Mutating a nanobody against ClpS

The target is ClpS, the ATP-dependent Clp protease adapter protein of Clostridium acetobutylicum: MSLKTSFDENIKQKHKIEKPKMYKVILHNDDYTTMEFVIEILINVFNKVPANAVKITFDVHKNGIGIAGVYPYDIAATKINEVKKLAYKNGYPLKLTMGEV

The starting binder is a 126-residue nanobody: QVQLQESGGGLVQPGGSLRLSCAASGFTFSDNTMYWVRQAPEKGLEWVSTIFAKYGVAYYKDSVKGRFTVSRDNAKNTLYLQMNSLKPEDAAQYYCAKELRKYWFPPQDNPELLYRGQGTQVTVSS

Structure prediction before any mutation:
Amino acid sequence: MSLKTSFDENIKQKHKIEKPKMYKVILHNDDYTTMEFVIEILINVFNKVPANAVKITFDVHKNGIGIAGVYPYDIAATKINEVKKLAYKNGYPLKLTMGEV
Amino acid sequence: QVQLQESGGGLVQPGGSLRLSCAASGFTFSDNTMYWVRQAPEKGLEWVSTIFAKYGVAYYKDSVKGRFTVSRDNAKNTLYLQMNSLKPEDAAQYYCAKELRKYWFPPQDNPELLYRGQGTQVTVSS
Repeated sequence: MSLKTSFDENIKQKHKIEKPKMYKVILHNDDYTTMEFVIEILINVFNKVPANAVKITFDVHKNGIGIAGVYPYDIAATKINEVKKLAYKNGYPLKLTMGEV
Repeated sequence: QVQLQESGGGLVQPGGSLRLSCAASGFTFSDNTMYWVRQAPEKGLEWVSTIFAKYGVAYYKDSVKGRFTVSRDNAKNTLYLQMNSLKPEDAAQYYCAKELRKYWFPPQDNPELLYRGQGTQVTVSS
């Protein structure tokens, strides 16, 4: 076995190990948070294009929940925390959770 | 103190175009989501279009999608509705509207809750 072939196998193992579990970030409907605020966080925190942000916001109203994005755990947790801070600043009880994909 | 003054209505042939304007005052226009609603004779108020305060995001009642374009000029405190390919069923009194308070639900499901101006008449006849 050549040194290059053994190196390639190690790289494949490392890539497999480095593909973390993914988590969906879930927005929950409530009676107080405005559509405009939900659209704004989807654009600014979750990097949605405006048309998609509006669609997700309607999904939250229609279905009770909407998916804001799918990320590795640490990124999902960071984004949830950022939205919690923004919601608190604006007086909204917006609830976000995450679930394993 | 909130004032909304619609203009630009008139008589057009089917397939024609009109551009409605709404001059707004008494509130910070650039911070407010704006709406177009309409009322035909002997019918209830009907939501037509929404344009959000930020990002220029707009959406429309299905029957006008592709034919109507809502826009705003925040420097002039003016809302517009460009209406193309007009049909007889578009004939109505058209109102510019805004929320007097923020709602947790889409106001287009309850257009009666919106503050609106006096309106401008659009008539479509051959």

The site on the target includes a polar stretch from His28 to Thr34, nearby Leu94, and helices spanning Met35 to His61 that offer both hydrophobic and acidic side chains. Numbering runs sequentially along each chain, not by an antibody scheme.

All structures and binding outcomes here are computed, not measured. Each mutant is compared with the parent sequence, meaning the best design so far.

1. Lys102 to Tyr changes the binder's CDR3 loop. The starting nanobody has no reliable docking position, so the lysine's contacts are unknown. In terms of binding the target, the mutation presumably makes the binder inferior to the parent sequence. The mutant cannot be placed reliably either, leaving the result unexplained.

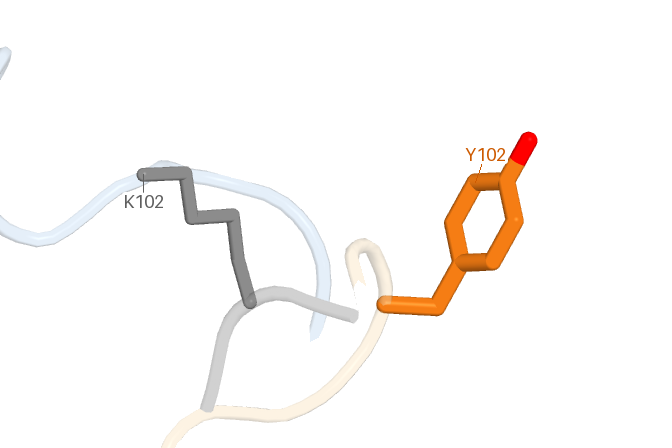
Lys102 to Tyr, with the old binder laid onto the new pose, the old side chain gray and the new orange; no target residue (blue elsewhere) is near enough to draw. Throughout, dashed lines are the polar contacts of just the one model drawn; the discussion ignores those that don't recur across predictions.

2. Lys102 to Pro and Tyr103 to Ser come together, again with no known prior contacts. Against the parent sequence, the predicted advantage goes to the mutant, and both mutations are carried forward. Pro102 grazes target Thr34, and Ser103 forms a backbone-to-backbone hydrogen bond with target Met35. Proline may stiffen the loop and serine may relieve crowding, but this mutant cannot separate their effects.

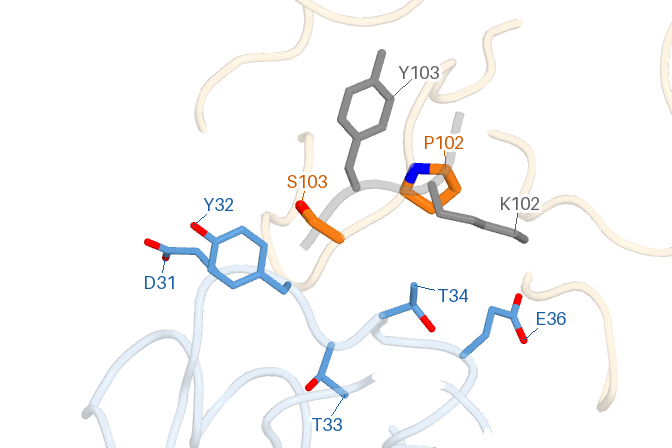
Lys102 to Pro and Tyr103 to Ser, with target Asp31 through Thr34 and Glu36.

3. Trp104 to Asn replaces a CDR3 ring nestled among target His28, Asn29, Asp30, Thr33, Met35, Val38, Thr57, Val60 and Leu94. This mutant should bind less tightly than the parent sequence. No dependable pose emerges, probably because asparagine is too small and polar to fill that pocket.

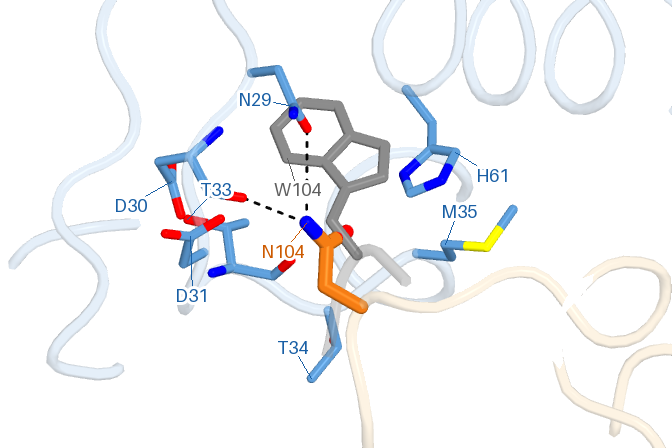
Trp104 to Asn, with target residues including Asn29, Asp30, Thr33 and Met35.

4. Phe105 to Met alters a CDR3 residue that only brushes target Met35 and His61. The mutant complex is predicted to be much tighter than that of the parent sequence, and Met105 is kept. Methionine rests against target His61, suggesting that a flexible chain settles where a rigid ring fits poorly.

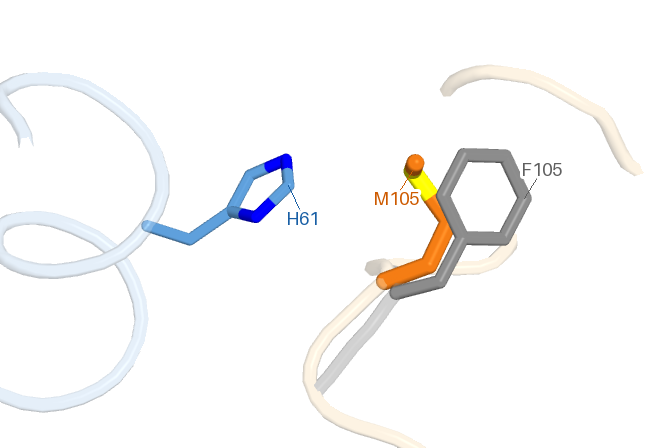
Phe105 to Met, beside target His61.

5. Trp104 to Gly strips the side chain from the pocket residue, which also hydrogen-bonds to target Thr33, Thr57 and His61. Modelled engagement of the target wanes sharply. Glycine makes only a backbone hydrogen bond to target Asp31, and binder Phe52 loses target Met35 and Glu36. New contacts from binder Tyr55 and Tyr59 apparently cannot offset an empty pocket.

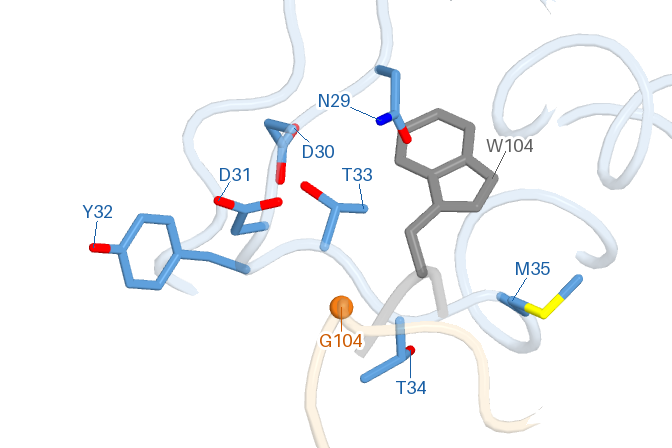
Trp104 to Gly, with target Asn29 through Met35.

6. Pro106 to Asn changes a CDR3 residue lying against target Met35, Phe58 and His61. Predicted binding deteriorates greatly. The binder no longer docks convincingly, perhaps because a polar amide suits this largely hydrophobic patch poorly.

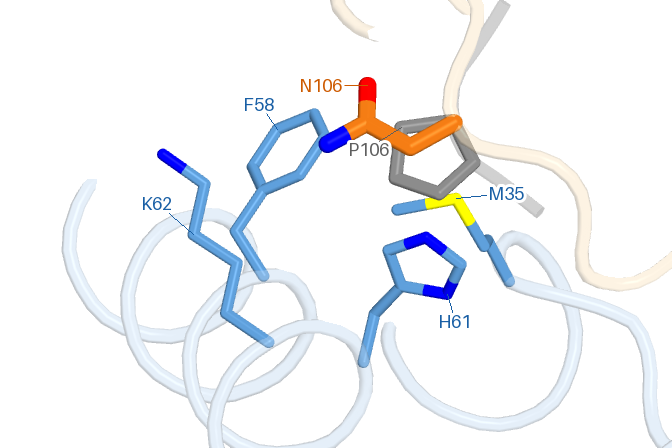
Pro106 to Asn, with target Met35, Phe58, His61 and Lys62.

7. Pro106 to Leu puts a larger side chain at the same patch. For binding the target, this presumably leaves the binder on par with the parent sequence, which keeps proline. Leucine touches target Phe58 and His61; binder Trp47 and Thr50 also reach that phenylalanine, while binder Met105 loses the histidine. Nonpolar character seems to matter more here than proline's ring.

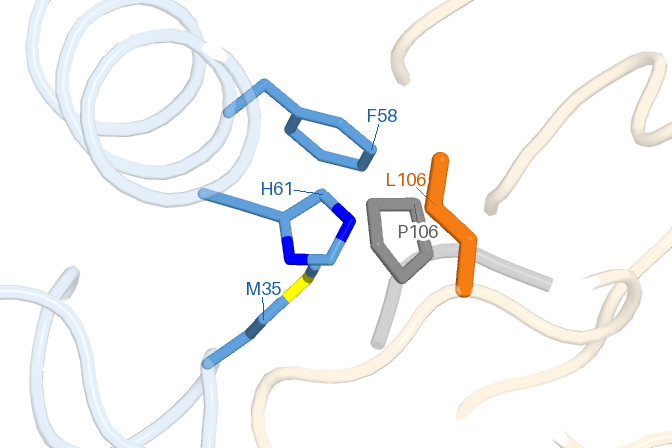
Pro106 to Leu, with target Met35, Phe58 and His61.

8. Trp104 to Gly and Met105 to Phe replace the pocket residue and its neighbor, which touches target His61. Against the mutant, a large predicted advantage goes to the parent sequence. Both new residues contact only target Asp31. Gly104 alone also fares far worse, so the adjacent phenylalanine appears unable to stand in for tryptophan.

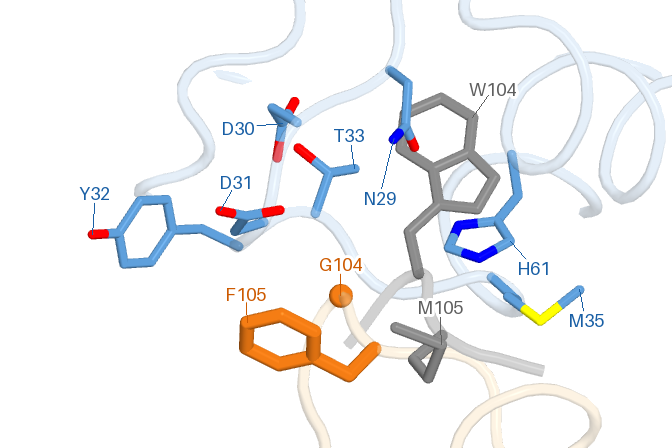
Trp104 to Gly and Met105 to Phe, with target residues including Asp31, Met35 and His61.

9. Val57 to Lys changes a CDR2 residue that meets target Pro50 and Val54. The mutant should bind far less tightly than the parent sequence. Its placement becomes uncertain, plausibly because a long, charged side chain is ill suited to that small nonpolar surface.

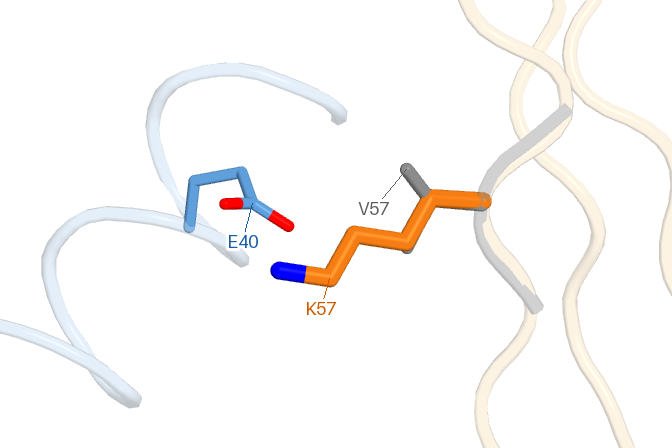
Val57 to Lys, with target Glu40 and the old binder laid onto the new pose.

10. Tyr55 to Leu replaces a CDR2 residue that leans on target Ile43 and hydrogen-bonds to target Asn44. The mutant complex is expected to be much looser than that of the parent sequence. Leucine contacts target Glu36, Ile39 and Glu40 instead, while binder Phe52 and Val57 lose target Val54. Tyrosine's reach and hydroxyl may help seat the whole loop.

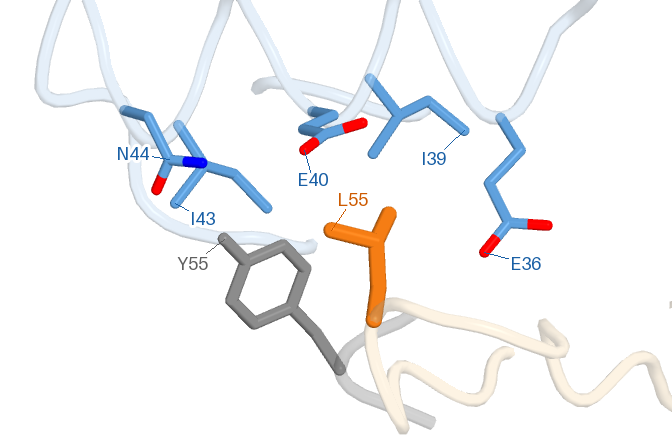
Tyr55 to Leu, with target Glu36, Ile39, Glu40, Ile43 and Asn44.

11. Tyr59 to Trp enlarges a CDR2 ring that touches target Phe58. Computed engagement stays essentially unchanged, and tyrosine is retained. Tryptophan additionally reaches target Val54 and Lys55, but binder Trp104 loses target Met35, so gains and losses may cancel.

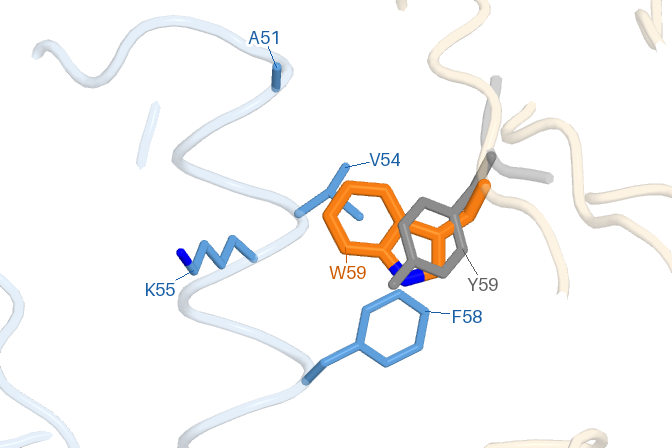
Tyr59 to Trp, with target Ala51, Val54, Lys55 and Phe58.

12. Ala53 to His accompanies Pro106 to Ser. The CDR2 alanine's backbone hydrogen-bonds to target Glu36, and the proline covers target Met35, Phe58 and His61. Predicted binding deteriorates markedly. The binder shifts, His53 finds no stable partner, and Ser106 only skims target Met35 and His61. Either mutation, or both, could be responsible.

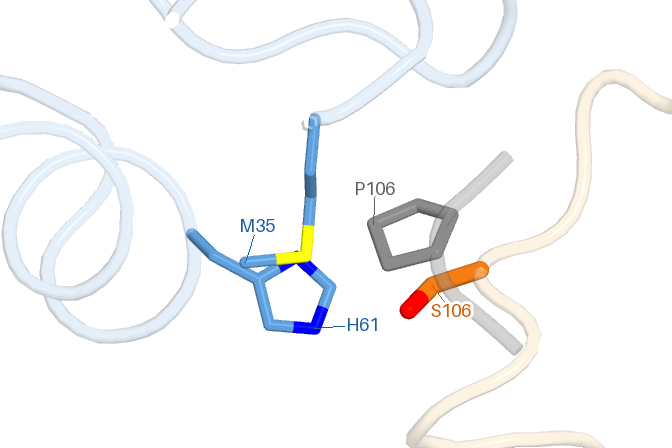
Pro106 to Ser, with target Met35 and His61 and the old binder laid onto the new pose.

13. Ser103 to Tyr restores the starting residue where the binder's backbone hydrogen-bonds to target Met35. In binding terms, this presumably makes the binder far inferior to the parent sequence. No trustworthy pose remains, even with Pro102 present. Serine therefore seems to matter in its own right, perhaps because its small size lets the backbones approach.

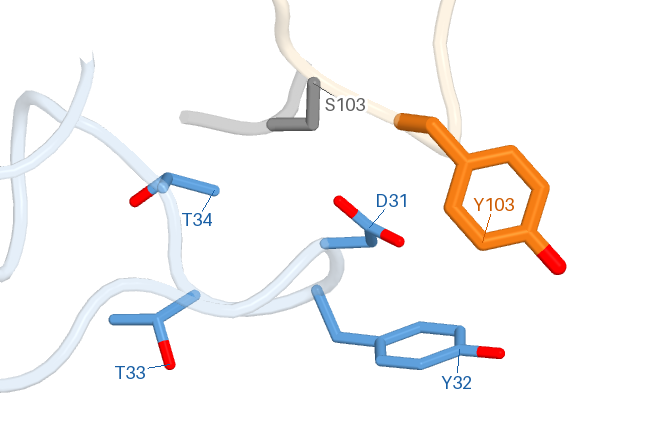
Ser103 to Tyr, with target Asp31 through Thr34.

14. Lys54 to Arg exchanges positive residues in CDR2. The lysine lies against target Glu40 in a salt bridge, and its backbone hydrogen-bonds to target Glu36. Against the parent sequence, the predicted advantage goes to the mutant, and Arg54 is carried forward. Arginine keeps only the salt bridge, and binder Phe52 loses target Met35, but binder Tyr55 gains packing and a hydrogen bond with target Glu40. A better arrangement around that glutamate may explain the gain.

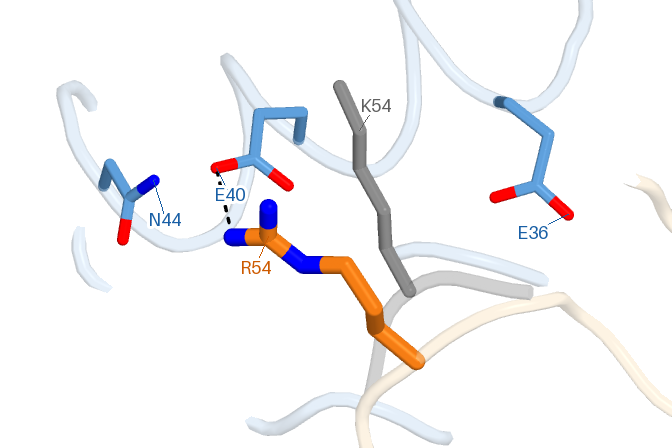
Lys54 to Arg, with target Glu36, Glu40 and Asn44.

15. Trp104 to Lys replaces the ring in the pocket that includes target Met35, Val38, Val60 and Leu94. This mutant should bind much less tightly than the parent sequence. It has no well-defined docking position. Lysine is long, but it probably cannot match the broad indole ring, and burying a charge is costly.

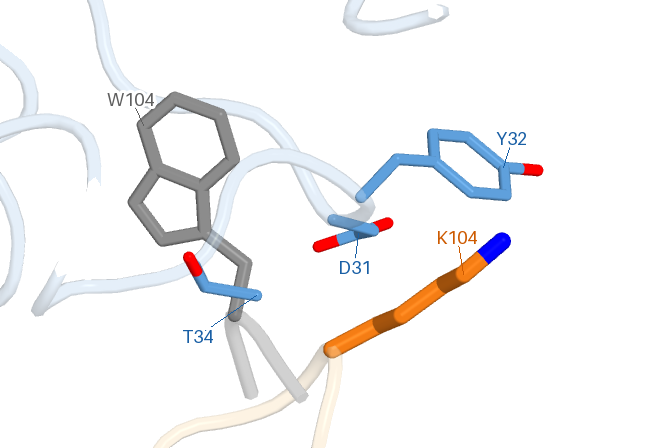
Trp104 to Lys, with target Asp31, Tyr32 and Thr34 and the old binder laid onto the new pose.

16. Pro106 to Ser now comes alone, at the contact with target Met35, Phe58 and His61. The modelled complex is far weaker than that of the parent sequence. Serine contacts only target His61, binder Arg54 loses its salt bridge, and binder Ser103 loses its backbone hydrogen bond. As with asparagine, a polar residue seems unable to supply the packing that proline or leucine provides.

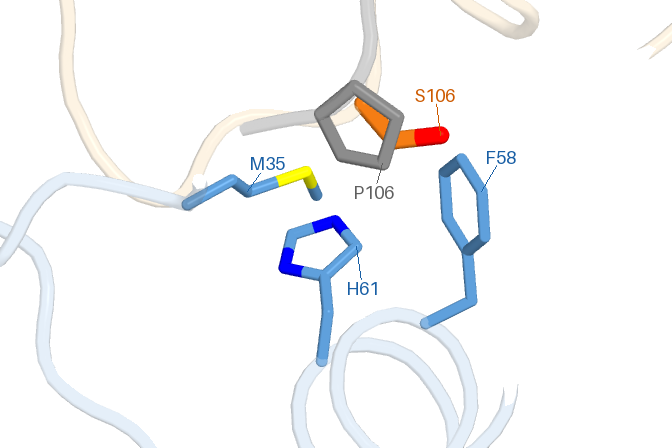
Pro106 to Ser, with target Met35, Phe58 and His61.

The best design overall is mutant 14: QVQLQESGGGLVQPGGSLRLSCAASGFTFSDNTMYWVRQAPEKGLEWVSTIFARYGVAYYKDSVKGRFTVSRDNAKNTLYLQMNSLKPEDAAQYYCAKELRPSWMPPQDNPELLYRGQGTQVTVSS

It differs from the start by Lys54 to Arg, Lys102 to Pro, Tyr103 to Ser and Phe105 to Met. It is predicted to bind far better, with a confidently modelled interface.

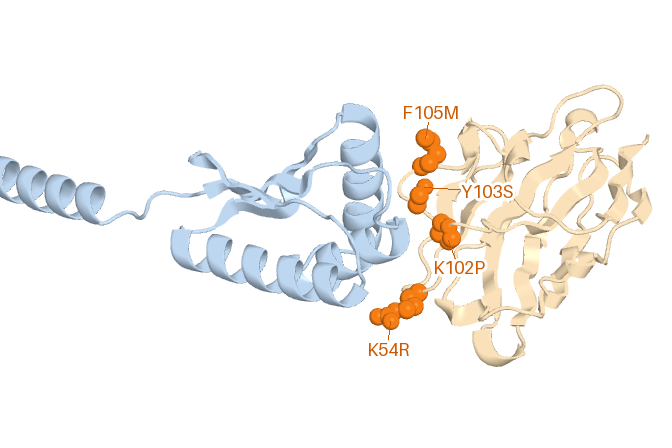
The final complex, with the target pale blue, the binder pale orange and side chains that differ from the start as orange spheres.

Against ClpS, the predictions favor a CDR3 that fills the target's pocket with Trp104. Around that anchor they prefer small Ser103, flexible Met105 against target His61, and nonpolar proline or leucine at 106 against target Phe58. Pro102 fits this arrangement, though its own contribution is never isolated.

In CDR2, they favor Arg54 and Tyr55 meeting target Glu40, compact hydrophobic Val57 on target Pro50 and Val54, and either tyrosine or tryptophan at 59. Binder Phe52 adds packing on the helices, while binder Thr33 and Ala53 hydrogen-bond to target Glu36, but none of these three is varied alone. The predictions argue against small or charged residues at binder position 104, bulky rings at 103 or 105, polar residues at 106, lysine at 57 and leucine at 55.